Researcher: What is the target, and where does the binder sit on it?

Modeller: It is an alphaproteobacterial protein containing a calcium/calmodulin-dependent protein kinase II association domain. The site spans strands, nearby loops and part of a helix, mixing hydrophobic and charged side chains. All structures and binding outcomes here are computed, not measured.

Researcher: The target sequence is: MPTEKIAALLDDWGAALASGDPARIADLYAPDAVLLPTASYQIRLEPGQIRRYFRDIMQRNPSARFMEVHSRVFETVGINSGIYTFTMHRDDGTPFDLVCRFTFVYLLFDEVWKIIEHHSSIMPDQV

The starting binder, a 123-residue nanobody, is: EVQVVESGGGLVQPGGSLRLSCAASGFSLSFIVNSMAWYRQAPGNQHERVAIIGNLGSTDYPDSVKGRFTISRDNAKNTGYLQMNSLKSEDTAVYYCARLVFDLDSLKDYDYWGQGTQVTVSS

Backbone model:
């Protein structure tokens, strides 16, 4: 099913995040993608900015667990919206969790879905 | 300026109870990822963590206090608590609250400690 294919893109993203390879996760984003990241006030508009963001966050050995996913497909546009929980680590290795809302928007480029928009924000009740 | 202030210590007889408070202020907006822990130190000993509550509410306790101590937090007041029941003379110590912060903006850890509050359990 087309929506199952879009939902499966989150597995690729999660594996890339956990890989510790900033180039691998950055490659999932289209050249003109926009990233509104959880852990920075700065919107990322260029591939180098996105790659450097993930290089920095990967120093915290992140992983993601998808808690709720809503997938939609409109011809060549796919959308995943939901909630994921990040596990990250302090310098001493102590883990901590961060619950966030996400939206990923994908466009189909020659049989490959690429992220064109990614918004991640803190759940309101975590303060 | 970040401030962490403990209160609620005192003198209590064995078997008694005390409730410690840990008020924090001055956190940056990027400090929303934080855990709260209580440590204690008796003279001649190293700090012992006696409770921790994570930013999502999970808790952990060492065997020495499990079942007797309960940590909790009130996010609206940026305040946490340590309820200590069935106190023993071995619980006599200075108790410190620590706020264990991951700063989302800098991607760095910061630990903020209070000044300590004395708990004395004696007949």

Numbering runs sequentially along each chain, without an antibody scheme. The first candidate is S35A in CDR1, where the serine makes no steady target contact. Is the interaction likely to be reinforced?

Modeller: No, it is likely left as is, and the start remains the working design. Alanine makes no steady contact either, probably being too short, although a few contacts shift elsewhere.

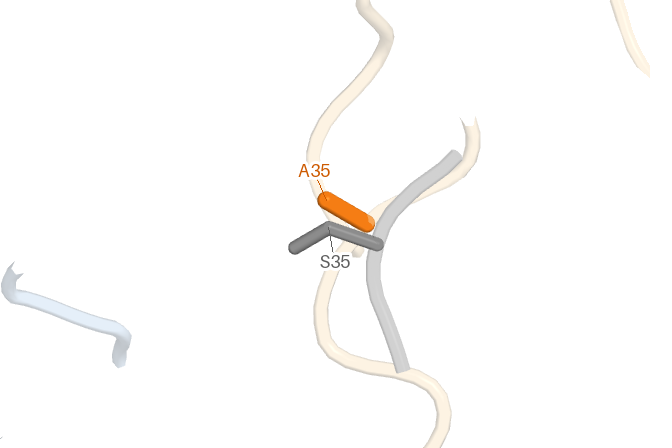
S35A has no target residue near enough to draw; close-ups show the old side chain in gray, the new in orange and target residues in blue. Dashes in these pictures mark polar contacts in a single prediction; the text follows the consensus of the predictions, so the two can differ.

Researcher: L100 in CDR3 grazes target R90. Following L100D, how does the binder compare with the working design?

Modeller: It is predicted to bind worse, so leucine stays. The complex cannot be placed reliably, so no contacts explain the loss. A nearby arginine is apparently not enough to make an acid favorable.

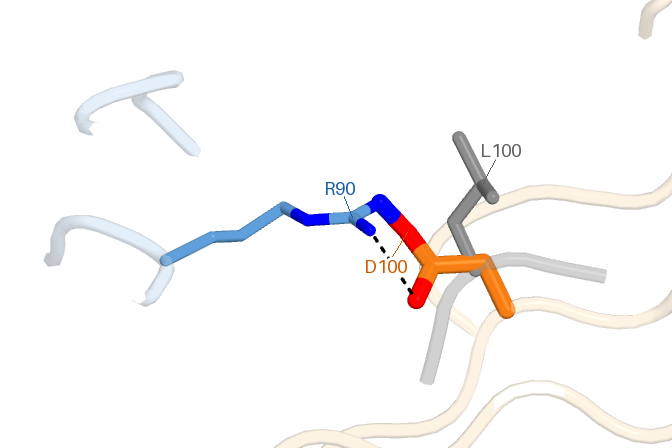
L100D is shown with target R90.

Researcher: After S35M, which replaces that same noncontacting CDR1 serine, how well does the nanobody bind?

Modeller: Probably far better than before, and this becomes the working design. M35 rests against target R90 and F96. Binder L100 also settles against target R90, L104 reaches target L98, and D105 hydrogen-bonds to the backbone of target Y41. The long, flexible methionine seems to fill a gap that serine and alanine cannot span.

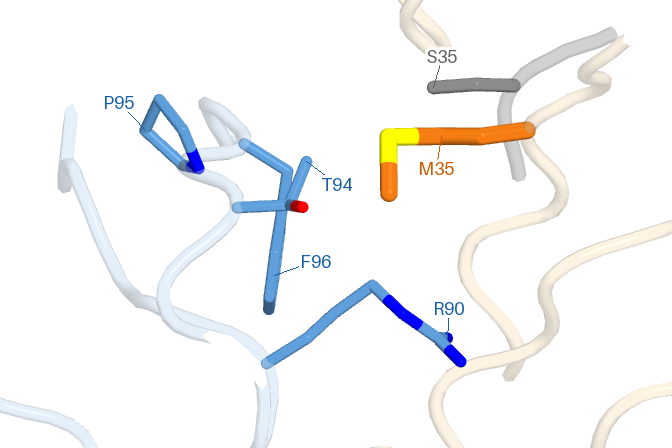
S35M is shown with target R90, T94, P95 and F96.

Researcher: S30 in CDR1 brushes target Y41. What does S30G do to affinity?

Modeller: No discernible effect is predicted, and serine is kept. Glycine brushes Y41 just as lightly, suggesting that the hydroxyl contributes little.

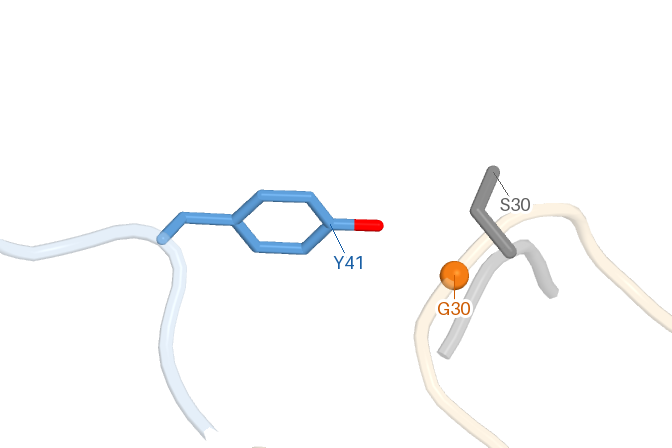
S30G is shown with target Y41.

Researcher: V33 in CDR1 lies against target F96. Is V33Y likely to reinforce the interaction?

Modeller: No, it likely undermines it severely, so valine stays. Tyrosine contacts target F96 and L98, while binder I32 and M35 gain target I122 and T94, respectively. However, binder N55 loses its hydrogen bond to the backbone of target D97. The bulky ring may buy packing at the expense of that bond's geometry.

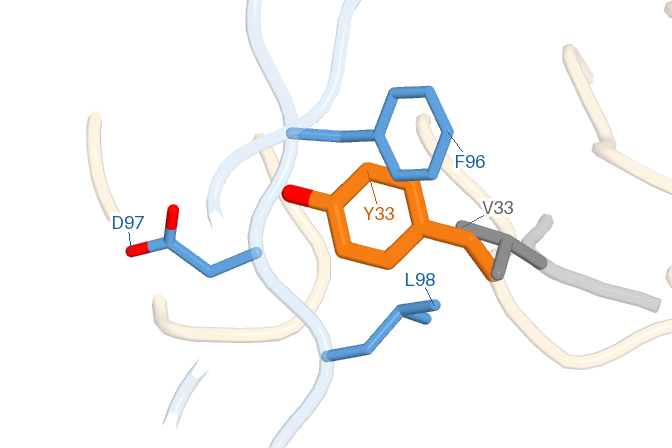
V33Y is shown with target F96, D97 and L98.

Researcher: G54 in CDR2 has no lasting contact with the target. How does G54L compare with the working design?

Modeller: It is predicted to bind better, and is carried forward with S35M. The leucine only skims target T94 and P95, but binder M35 now also meets T94. The benefit may come from a snugger fit around the methionine.

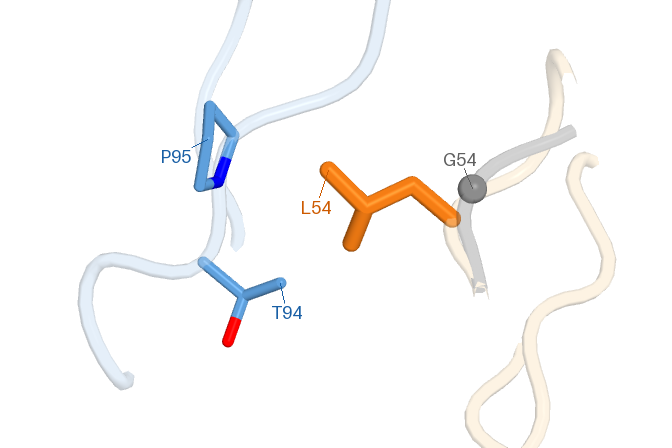
G54L is shown with target T94 and P95.

Researcher: Binder M35 now touches target R90, T94 and F96. How well does the nanobody bind after M35F?

Modeller: Probably far less well, so methionine stays. Phenylalanine keeps those partners and adds target P95, but CDR3 suffers: L104 leaves target L98, D105 loses its bond to target Y41, and D109 stops packing against target D91. The position seems to need reach with flexibility, which a rigid ring lacks.

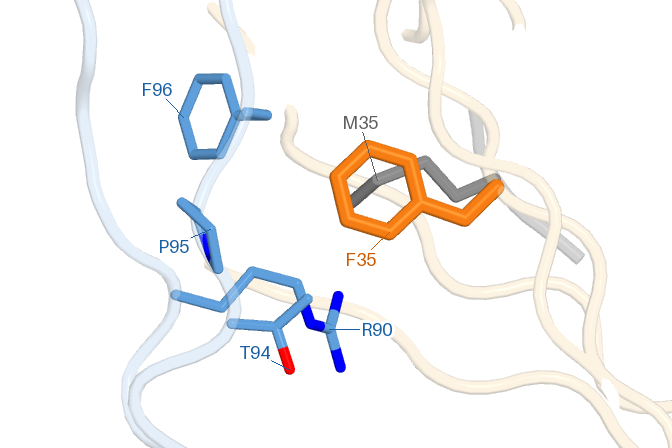
M35F is shown with target R90, T94, P95 and F96.

Researcher: F102 in CDR3 nestles against target R60, M88 and F96. What is the effect of F102Y on affinity?

Modeller: Predicted affinity falls sharply, and the mutation is dropped. Tyrosine retains R60 and F96 but not M88. Binder I32 gains target L98 as binder L104 loses it, binder L107 leaves target I57, and binder D105 loses its bond to target Y41. The added hydroxyl may be hard to accommodate in this largely nonpolar spot, disturbing the loop.

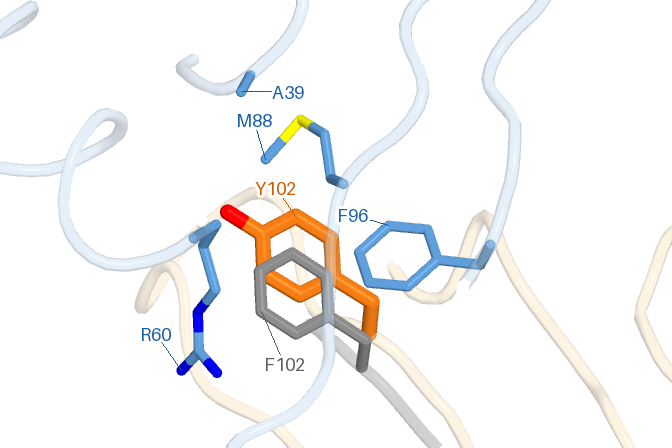
F102Y is shown with target A39, R60, M88 and F96.

Researcher: I52 in CDR2 just reaches target T94. Is the interaction likely to be strengthened by I52L?

Modeller: No, it is likely weakened, so isoleucine remains. Leucine makes no steady contact. Losing so faint a touch explains little, though isoleucine's branching near the backbone may help shape CDR2.

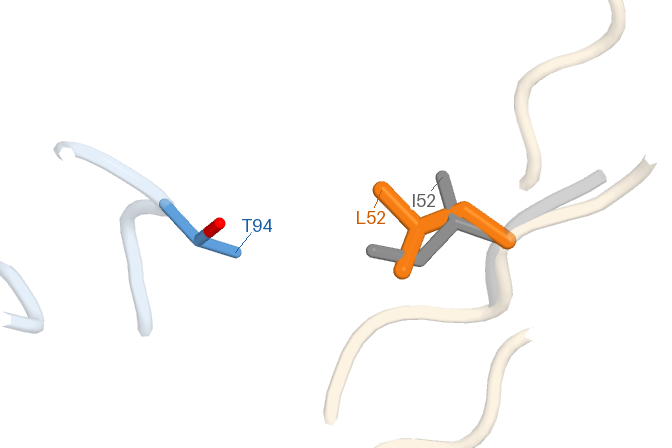
I52L is shown with target T94.

Researcher: N55 in CDR2 leans on target F96 and hydrogen-bonds to the backbone of target D97. Following N55Q, how does binding compare?

Modeller: It is predicted to be worse than in the working design, which keeps asparagine. Glutamine only grazes target F96, D97 and Q126, without the hydrogen bond, and binder L104 loses target L98. The extra methylene probably carries the amide out of bonding position.

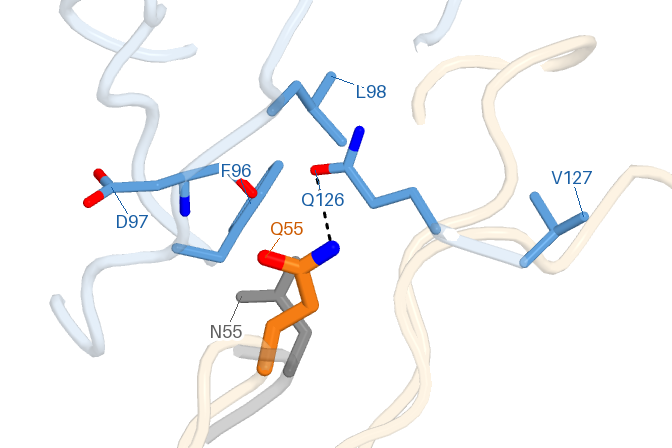
N55Q is shown with target F96, D97, L98, Q126 and V127.

Researcher: D105 in CDR3 hydrogen-bonds to the backbone of target Y41. After D105W, how well does the nanobody bind?

Modeller: Probably better than before, and D105W joins the working design. Tryptophan spreads over target A39, S40 and Y41. Covering this loop with a broad ring seems to outweigh losing the hydrogen bond, along with the contacts of binder F102 with target M88 and binder L104 with target A39.

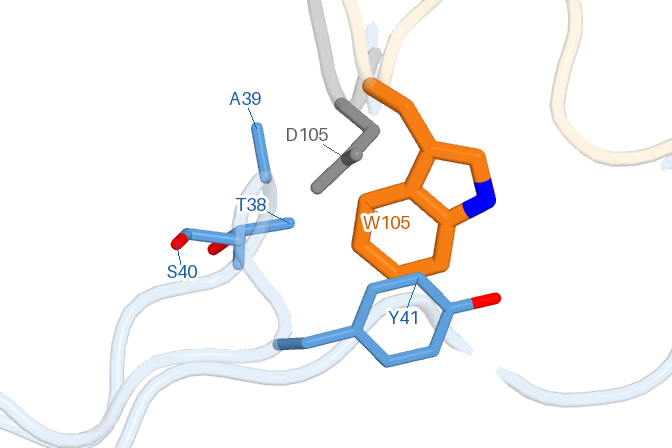
D105W is shown with target T38, A39, S40 and Y41.

Researcher: Binder L100 currently rests on target R90. How does L100Y affect affinity?

Modeller: Computed affinity decreases greatly, so leucine is retained. Tyrosine still meets R90, but contacts rearrange elsewhere. Among the changes, binder L104 trades target L98 for A39, binder I32 replaces F31 against target I122, and binder D109 no longer packs against target D91. The larger ring may shift how the nanobody sits.

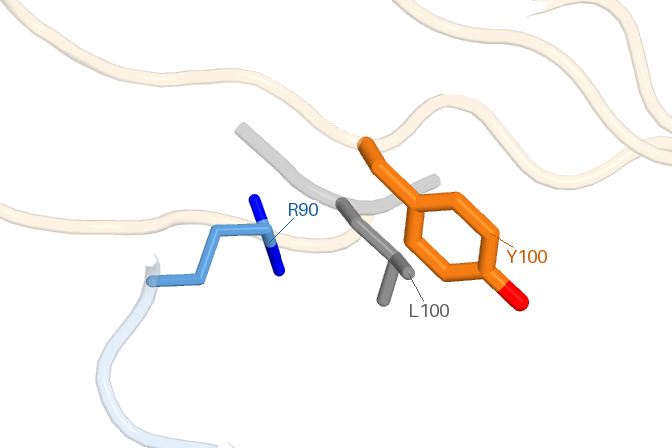
L100Y is shown with target R90.

Researcher: Is L100E, replacing the same leucine against target R90, likely to reinforce the interaction?

Modeller: No, it likely undermines it badly, and leucine stays. Glutamate lies along R90 and even forms a salt bridge with it, but binder M35 loses target T94 and binder L56 loses target Q126. As may be true of aspartate, stripping water from the acid probably costs more than charge pairing returns.

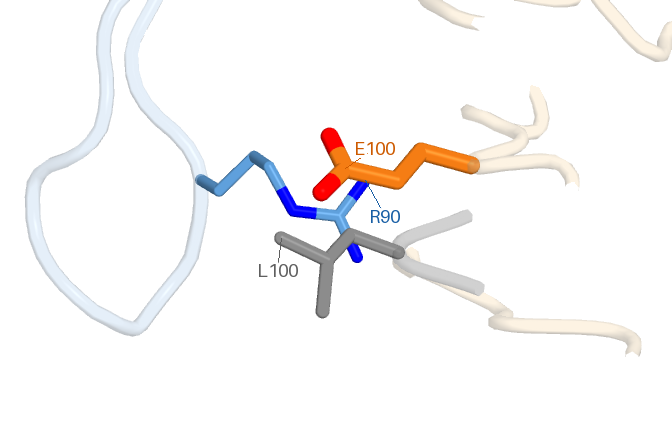
L100E is shown with target R90.

Researcher: V101 in CDR3 hydrogen-bonds through its backbone to target R90. How does V101D compare with the working design?

Modeller: It is expected to bind worse and is not kept. The backbone bond persists, so the contacts do not explain the decline. Valine may simply support the loop's shape better.

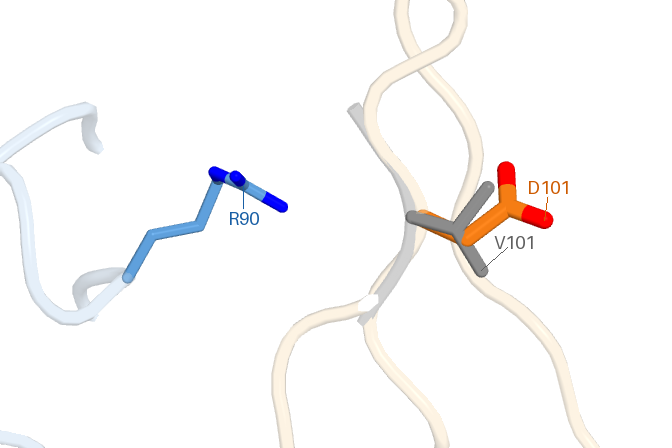
V101D is shown with target R90.

Researcher: D109 in CDR3 forms salt bridges with target R60 and R90. It also touches target D91 and bonds to its backbone, despite their like charges. How well does the D109K candidate bind?

Modeller: Probably far less well, so aspartate stays. No dependable binding arrangement emerges, leaving the new contacts unknown. Lysine would presumably turn attraction to the arginines into repulsion, outweighing any relief near D91.

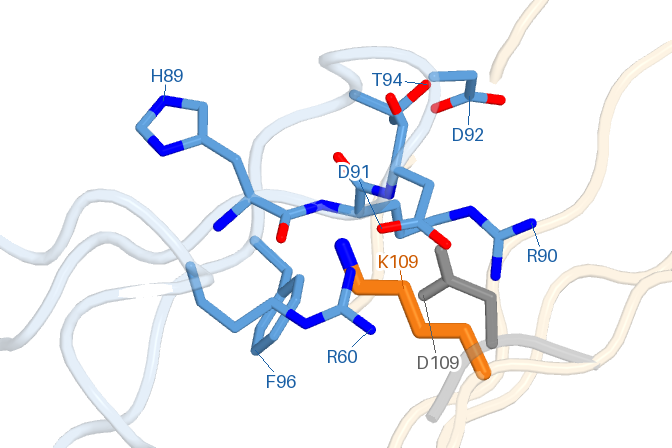
D109K, laid onto the earlier design's pose, is shown with target residues including R60, R90, D91 and D92.

Researcher: Binder F102 now contacts target R60 and F96. What does F102V do to affinity?

Modeller: There is no discernible predicted effect, and the working design keeps phenylalanine. Valine touches target R90 and F96. Binder L107 loses target D56, while binder D109 loses its R90 salt bridge and its packing against target D91. In this design a smaller nonpolar side chain apparently suffices, which fits the idea that tyrosine's trouble is its hydroxyl.

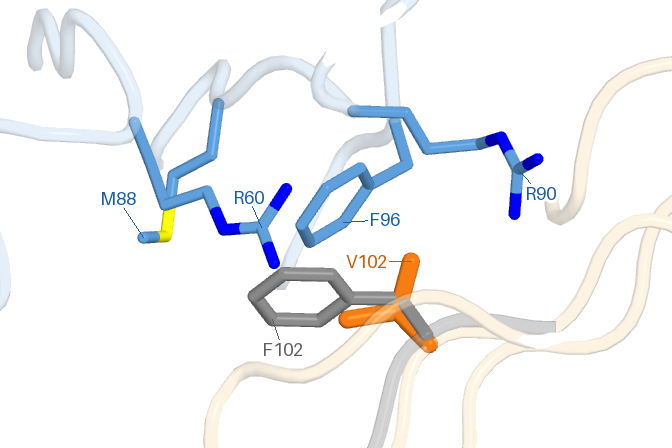
F102V is shown with target R60, M88, R90 and F96.

Researcher: Which design comes out best overall?

Modeller: S35M/G54L/D105W, which is predicted to bind far better than the start and has a confidently modelled interface. Its sequence is: EVQVVESGGGLVQPGGSLRLSCAASGFSLSFIVNMMAWYRQAPGNQHERVAIILNLGSTDYPDSVKGRFTISRDNAKNTGYLQMNSLKSEDTAVYYCARLVFDLWSLKDYDYWGQGTQVTVSS

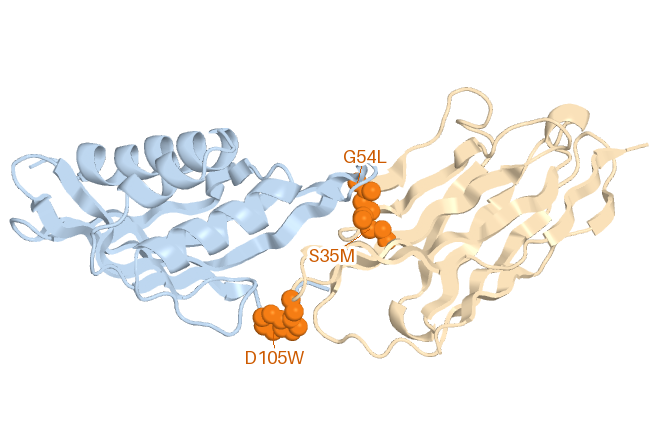
The final complex shows the target in pale blue and the binder in pale orange, with the S35M/G54L/D105W side chains as orange spheres.

Researcher: What does this target want from a binder?

Modeller: The predictions favor fitted nonpolar packing around target R90, T94 and F96. On the binder, that means flexible methionine at 35, compact valine at 33, leucines at 54 and 100, and phenylalanine or valine at 102. They also favor a broad tryptophan at 105 over the target's A39 to Y41 loop.

The favored polar anchors are binder N55, whose short amide meets the backbone of target D97, and acidic D109, paired with target R60 and R90. Binder D111 and the V101 backbone also engage R90, while binder L107 sits on the helix, though positions 107 and 111 are untested.

The predictions argue against the aromatic replacements tried at binder positions 33, 35 and 100, tyrosine at 102, acids at 100 or 101, and a positive charge at 109. Even the conservative I52L and N55Q are disfavored. An added contact or salt bridge is best judged by what happens to the rest of the interface.